The binder covered a largely helical surface of an ESX-1 secretion-associated protein from unclassified Nocardioides. Aliphatic and aromatic side chains dominated this surface, with polar groups scattered among them and a hydrophobic loop at one end. The 82-residue minibinder met it mainly through its second and third helices.

Target sequence: MSGPTNSIYVEAQALYNCAYAWREDACGKIKEARNKASQGEGQGHLFGVLLASLQEPHDHFVASAADVLTTAASTVEGVGDAVERAAKDFEETDANTAEMLKKAEAGI

Starting binder: SGKLKKALNDFKKAIKKVKKVGVDDPEAVKKLADSLSKFADALDAASASVASGSSSSIEEALEVAEYVELGMDMPPEIRKLN

Predicted starting complex, target first:
Amino acid sequence: MSGPTNSIYVEAQALYNCAYAWREDACGKIKEARNKASQGEGQGHLFGVLLASLQEPHDHFVASAADVLTTAASTVEGVGDAVERAAKDFEETDANTAEMLKKAEAGI
Amino acid sequence: SGKLKKALNDFKKAIKKVKKVGVDDPEAVKKLADSLSKFADALDAASASVASGSSSSIEEALEVAEYVELGMDMPPEIRKLN
């Protein structure tokens, strides 16, 4: 296991990889589901006469799905942003600590 | 949450019932319409929880996405019964 500089790099990279996964994988899956629900808009009339009672529940389902998934995408995107901010703060803090240690060692 | 899983399962059961007895059975069609309406209600109820930003809300957000995708595969299947 290498010293603090390698540890800082590995920890920050893991946090950036986590932020990427939240934004690209999780949020992407949520947006794909939202897009699929939105494609169902206006299709409640396609059930025919024997299934006509499904029209209103279907239109309600599509609207509810699109709405909650828009909210979900925003929530998950915010998690990715928060994780990225933590990574930047971690880098800043560790860099300052490493700089202070270098100055202390040079004074010796 | 358990509400979305139950709603999806009840919706699937209602579809299977209509497939078995046919679209001209008004009781089966009514149960199918009711189950889809309850599924939509469960999504509405999940909206506040998903908005909270807690760790459980994130897990619920991914679960909602999964259940919506599965639910959206069913209207085309239902239309084919007609």
């Amino acid at each position: 296991m290498s010293g603090p500089t390698n540890s800082i790099y590995v920890e920050a990279q893991a946090l950036y990889n986590c932020a990427y996964a939240w934004r690209e994988d999780a949020c992407g899956k949520i947006k794909e589901a939202r897009n699929k629900a939105s494609q169902g808009e206006g299709q409640g009339h396609l059930f025919g006469v024997l299934l006509a009672s499904l029209q209103e529940p279907h239109d309600h389902f599509v609207a509810s799905a699109a709405d909650v998934l828009t909210t979900a995408a925003s929530t998950v995107e915010g998690v990715g942003d928060a994780v990225e901010r933590a990574a930047k703060d971690f880098e800043e803090t560790d860099a300052n600590t490493a700089e202070m240690l270098k100055k202390a060692e040079a004074g010796i | 949450s358990g509400k979305l899983k139950k709603a999806l399962n009840d919706f699937k059961k209602a579809i299977k019932k209509v497939k078995k007895v046919g679209v001209d059975d008004p009781e089966a069609v009514k149960k199918l319409a009711d189950s889809l309406s309850k599924f939509a209600d469960a999504l509405d109820a999940a909206s506040a929880s998903v908005a909270s930003g807690s760790s459980s809300s994130i897990e619920e957000a991914l679960e909602v996405a999964e259940y919506v995708e599965l639910g959206m595969d069913m209207p085309p299947e239902i239309r084919k019964l007609n």

All structures and outcomes were computed, so each verdict reflects a prediction and not an experiment. Every mutant was built on and compared with the incumbent, the best design so far, which was replaced only when a mutant ranked better. Mutations always refer to the binder.

## Mutant 1

E63S + R79F, both in helix 3, ranked worse than the starting design. Neither residue at position 63 held a steady contact, and Phe79 lay against target Leu46 and Phe47 as arginine had. Binder Leu62 lost target Ala26 and Ile30, but neither mutation could be singled out as the cause.

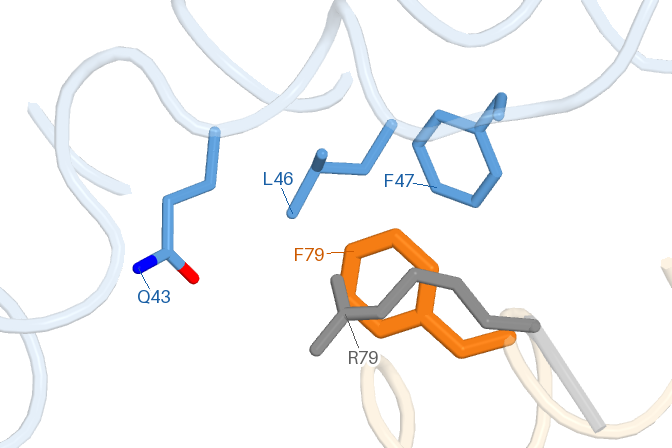
R79F beside target Gln43, Leu46 and Phe47, with the old side chain in gray, the new one in orange and target residues in blue. Each close-up shows one of several predicted models, with close polar atoms joined by dashes; the discussion ignores those that don't recur across predictions.

## Mutant 2

A40H + A65F was predicted to be strongly deleterious. Binder Ala40 in helix 2 had rested on target His60 and Phe61, and Ala65 in helix 3 on target Ile30. The mutant could not be placed with confidence, possibly because at least one new ring lacked room.

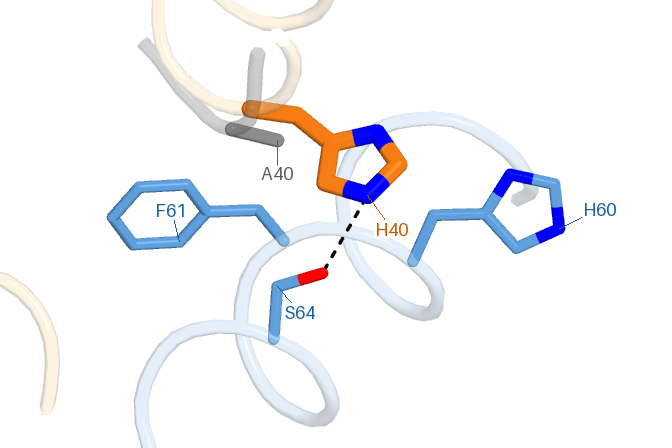
A40H with target His60, Phe61 and Ser64.

## Mutant 3

A65F alone was predicted to be neutral. The ring kept target Ile30 and added Lys29, Ala33 and Leu69, while binder Leu62 lost its packing, an apparently even trade. This pointed to A40H, alone or in combination, as the previous mutant's liability.

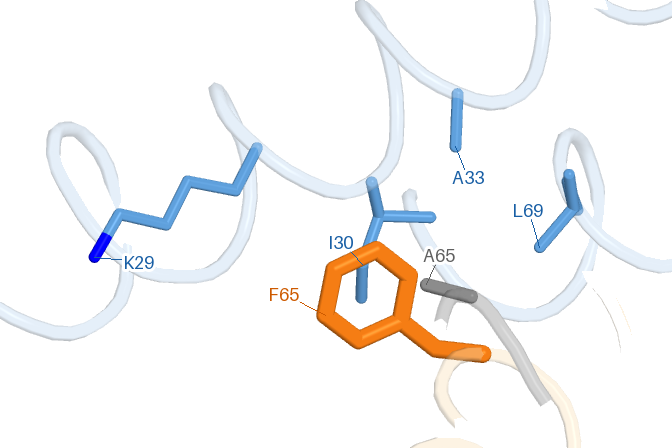
A65F with target Lys29, Ile30, Ala33 and Leu69.

## Mutant 4

A61I, in helix 3, ranked far worse. The side chain moved from target Ala72 to Val68, and binder Ile58 lost target Trp22 and Val79. The branched residue may have pried this end of the helix off the surface.

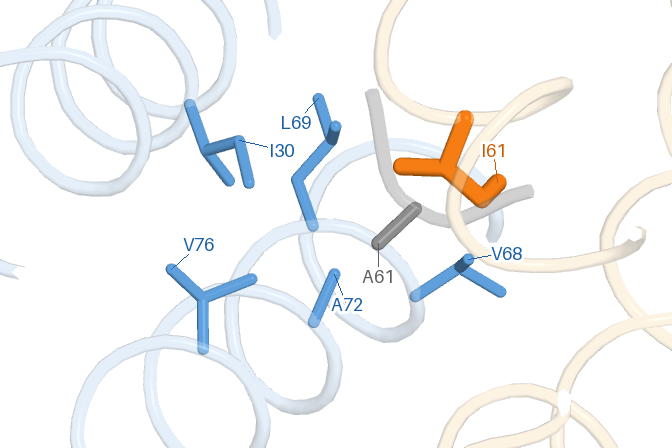
A61I with target Ile30, Val68, Leu69, Ala72 and Val76.

## Mutant 5

R79I left the ranking essentially unchanged. Isoleucine covered the same target loop residues, Leu46 and Phe47, suggesting that this contact needed no positive charge. Binder Ile58, Leu62 and Glu69 gained contacts without evident benefit.

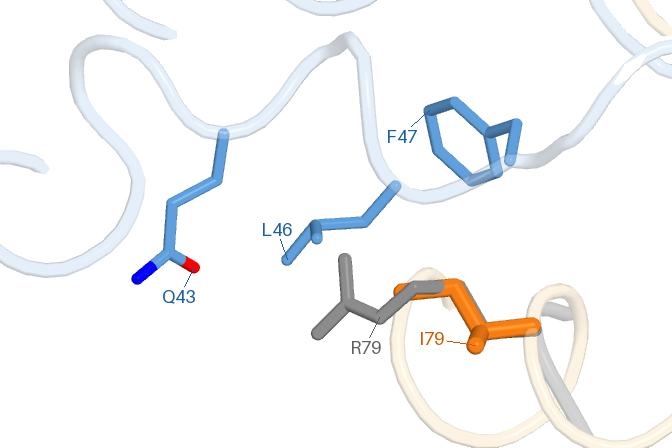
R79I with target Gln43, Leu46 and Phe47.

## Mutant 6

S47V + V50H, both in helix 2, ranked far below the incumbent. Binder Ser47 had touched target Val68, while Val50 had packed against target Thr71 and Ala72 and made a backbone hydrogen bond to Thr75. No reliable complex emerged, leaving the two effects unresolved.

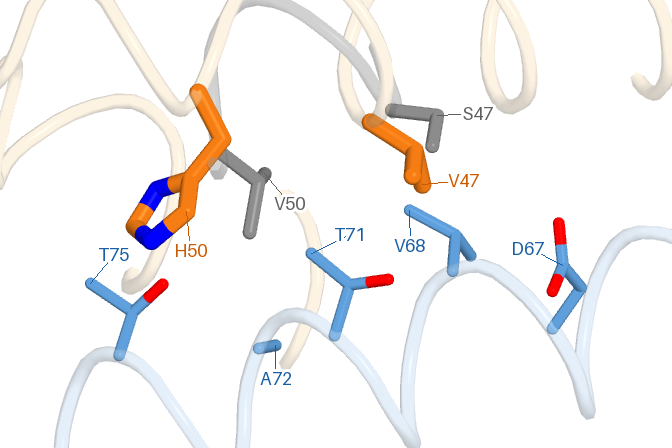
V50H and S47V overlaid on the earlier pose, with target Asp67, Val68, Thr71, Ala72 and Thr75.

## Mutant 7

F39Y + V50R was predicted to be highly deleterious. The binding mode became uncertain. A hydroxyl on binder residue 39, which had packed against target Phe61, or a charge near target Ala72 could each have been costly to bury. Position 50 had now received a polar residue in two such mutants, though never alone.

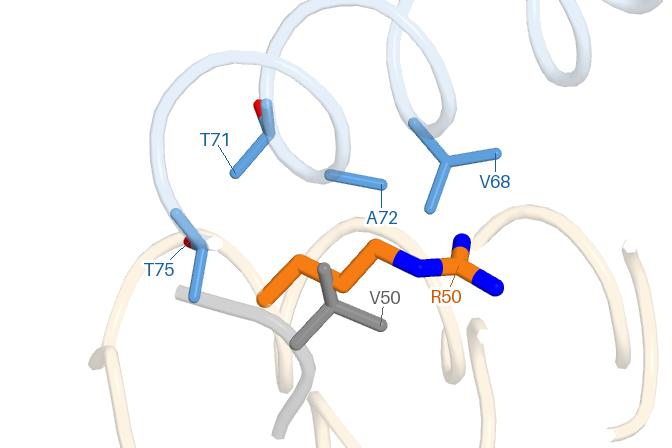
V50R overlaid on the earlier pose, with target Val68, Thr71, Ala72 and Thr75.

## Mutant 8

D44N + V68I ranked much worse, with no trustworthy pose. In helix 2, binder Asp44 had hydrogen-bonded to target His60 and Ser64, and an amide may have been a poorer acceptor than the carboxylate. The other mutation enlarged a helix 3 side chain facing target Ala65 and Leu69, so the cause remained open.

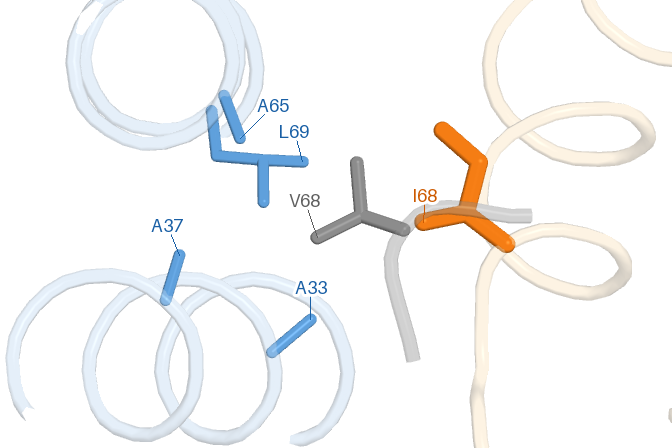
V68I overlaid on the earlier pose, with target Ala33, Ala37, Ala65 and Leu69.

## Mutant 9

For D44E, the predicted effect was neutral. Glutamate preserved both hydrogen bonds, to target His60 and Ser64, and also leaned on the histidine. The site appeared to tolerate extra length when the carboxylate was retained.

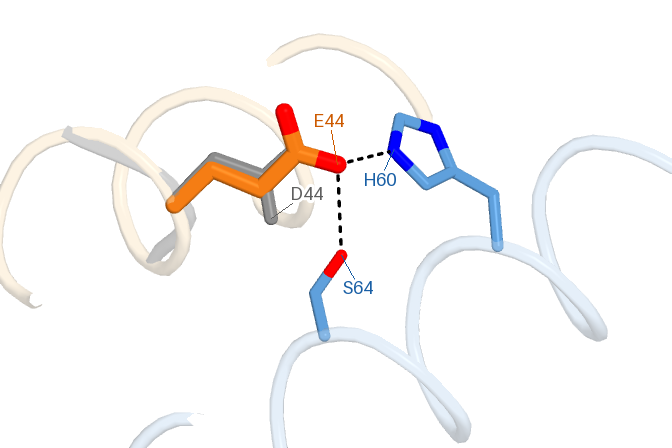
D44E with target His60 and Ser64.

## Mutant 10

P75L ranked better and became the incumbent. In helix 3, proline had contacted target Phe47 and His58, whereas leucine kept only His58. Binder Ile58, Leu62 and Glu69 reached target Val76, Lys29 and Lys36, respectively, but the neutral R79I had made the same gains. Contacts therefore did not explain the result; removing proline may have favored a more regular helix.

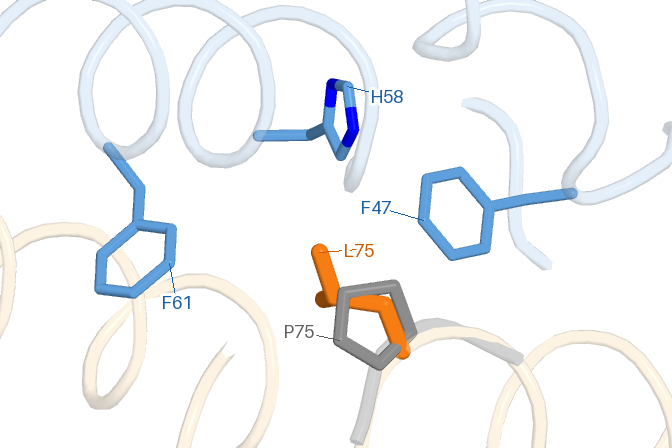
P75L with target Phe47, His58 and Phe61.

## Mutant 11

D41N + S47K ranked level with the new incumbent. Binder residue 41, in helix 2, only grazed target His60 in either form. Lys47 turned marginal contacts with target Val68 and Thr71 into packing and formed a salt bridge with Asp67. Such ion pairs often contribute little when exposed to water.

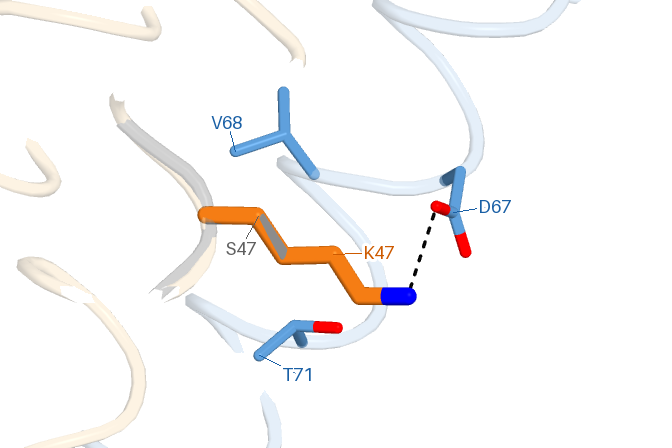
S47K with target Asp67, Val68 and Thr71.

## Mutant 12

A33S + V68I was predicted to be neutral. Binder Ser33, in helix 2, replaced a glancing contact with a hydrogen bond to the backbone of target Ser53. Ile68 retained target Ala65 and Leu69. Its tolerance here, albeit in a different background, made D44N the likelier liability in mutant 8.

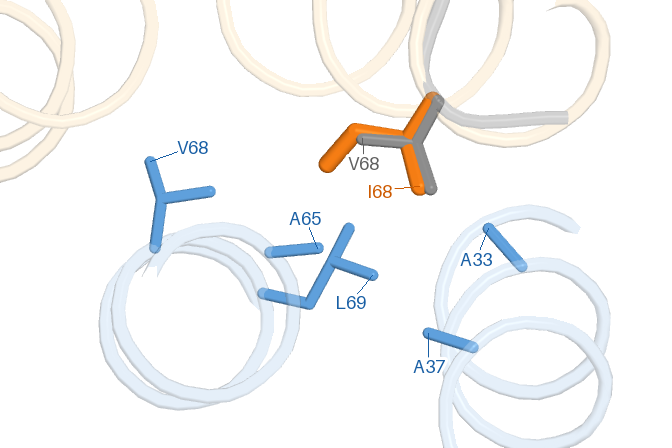
V68I with target Ala33, Ala37, Ala65, Val68 and Leu69.

## Mutant 13

A61I + R79P ranked far worse. The binder shifted, and Ile61 pressed on target Ala72 and Thr75 while binder Leu43 and Val64 lost target Val68. Pro79 kept target Phe47 but gave up Leu46 and a hydrogen bond to Gln43. A61I had been deleterious alone, so proline's share was unclear.

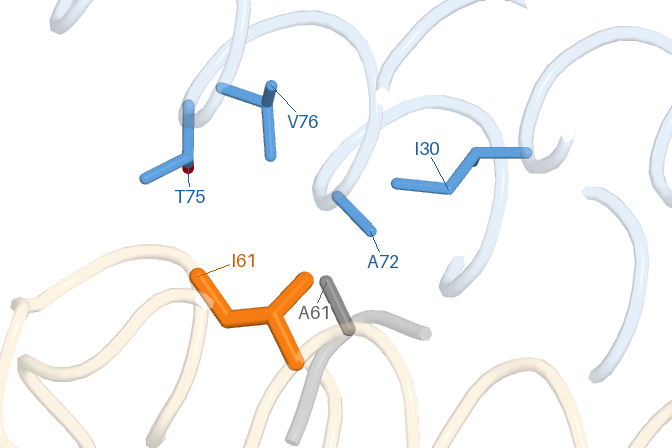
A61I with target Ile30, Ala72, Thr75 and Val76.

## Mutant 14

I58L made no appreciable difference to the ranking. This helix 3 residue kept target Trp22 and Val76 but lost Val79, suggesting that either aliphatic shape could serve the patch.

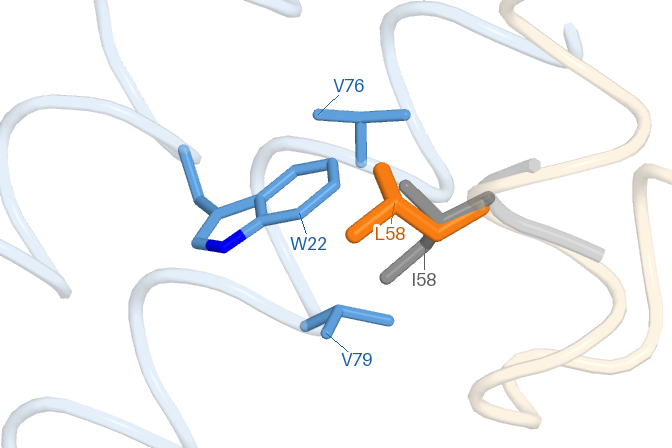
I58L with target Trp22, Val76 and Val79.

## Mutant 15

V23I ranked about the same as the incumbent. From its binder loop, the longer side chain met the same target residues, Leu50 and Leu51, and found no new partner. Binder Asn82 lost its contact with Leu51.

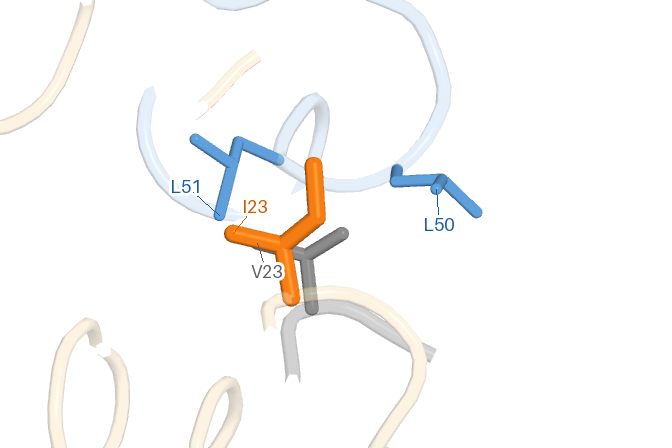
V23I with target Leu50 and Leu51.

## Mutant 16

L62F + G71I, both in helix 3, was predicted to be beneficial, and the pair was carried forward. Phe62 kept target Ala26 and Ile30 and exchanged Lys29 for Trp22 and Val76. Ile71 packed against target Phe61, which glycine had scarcely reached, and binder Val68 also gained that ring. Both mutations plausibly filled hydrophobic space, outweighing losses nearby, but neither was tested alone.

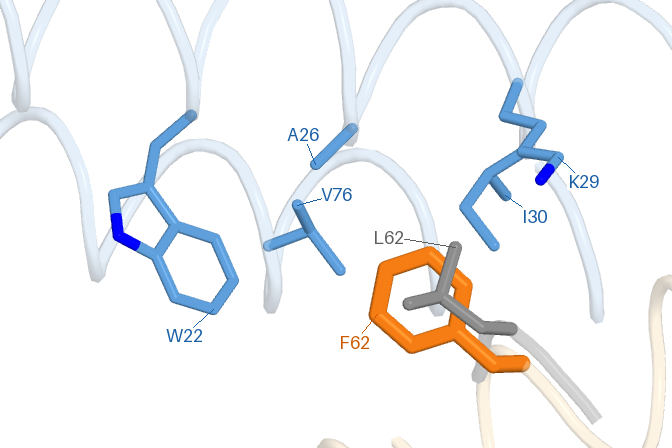
L62F with target Trp22, Ala26, Lys29, Ile30 and Val76.

## Mutant 17

With A61E, the ranking fell far below the incumbent's. No dependable pose was obtained. Alanine had sat against target Ala72 in nonpolar surroundings, where glutamate probably imposed both excess bulk and an unpaired charge.

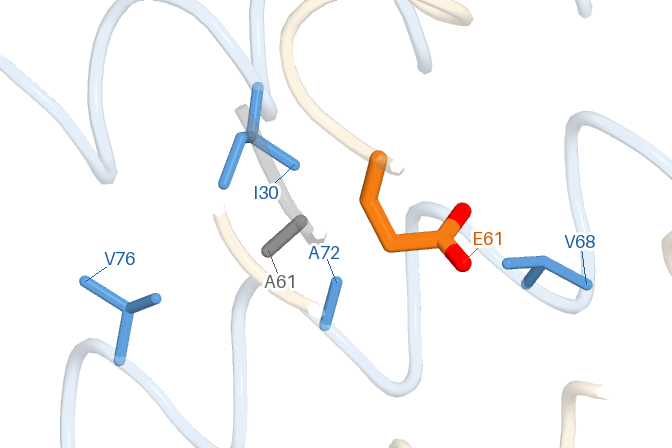
A61E with target Ile30, Val68, Ala72 and Val76.

## Mutant 18

A61T + V68M ranked worse. Thr61 stayed on target Ala72, while Met68 traded target Ala65 for Ala33 and Ala37. Binder Ile58 and Phe62 lost target Val79 and Val76, respectively. Crowding at position 61 would fit the earlier results, although methionine may have contributed.

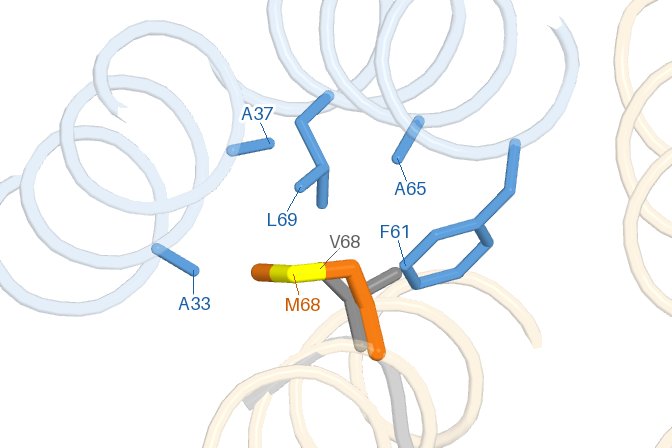
V68M with target Ala33, Ala37, Phe61, Ala65 and Leu69.

## Mutant 19

V50F was predicted to be neutral. The ring kept target Thr71 and Ala72 and added Val68, but the backbone hydrogen bond to Thr75 disappeared. Since a large side chain fitted, polarity or the accompanying mutations explained mutants 6 and 7 better than size did.

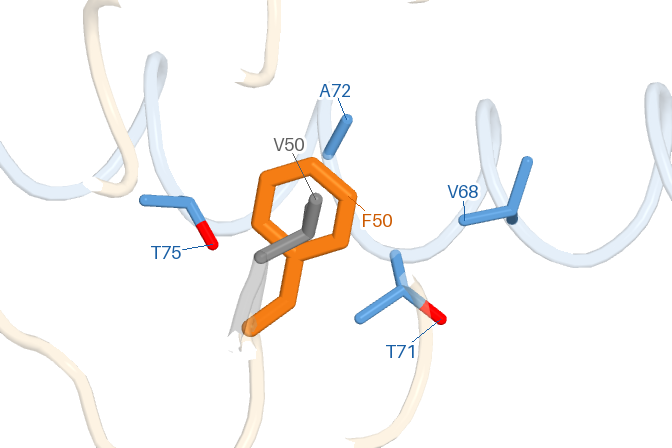
V50F with target Val68, Thr71, Ala72 and Thr75.

## Final design and target preferences

The best design combined L62F, G71I and P75L. It ranked far better than the start, and its interface was predicted with confidence.

Final binder: SGKLKKALNDFKKAIKKVKKVGVDDPEAVKKLADSLSKFADALDAASASVASGSSSSIEEAFEVAEYVELIMDMLPEIRKLN

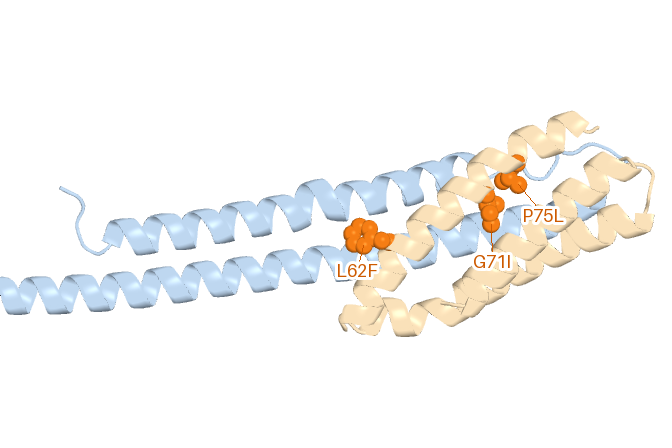
The final complex, with the target in pale blue, the binder in pale orange and the side chains that differ from the start as orange spheres.

The predictions favored broad hydrophobic coverage. Binder Leu36, Phe39, Ala40, Leu43, Val68, Ile71 and Met72 surrounded target Phe61. Binder Ile58 and Phe62 covered the patch around target Trp22, while Val23, Val29, Ile78 and Arg79 met the target loop from Leu46 to Leu51. Bulkier nonpolar residues were favored at binder positions 62 and 71 as a pair. Leucine was preferred to proline at 75, despite making no steady contact in the final model.

Among polar contacts, the predictions supported an acidic residue at binder position 44, facing target His60 and Ser64. Binder Asp73 retained its salt bridge to target Lys36, though its importance went untested, and mutants adding polar contacts at 33 or 47 gained nothing.

The clearest thing to avoid was enlarging binder Ala61, opposite target Ala72, since every mutant that did so ranked worse. On weaker evidence from paired mutations, the predictions also favored keeping position 40 small and position 50 nonpolar.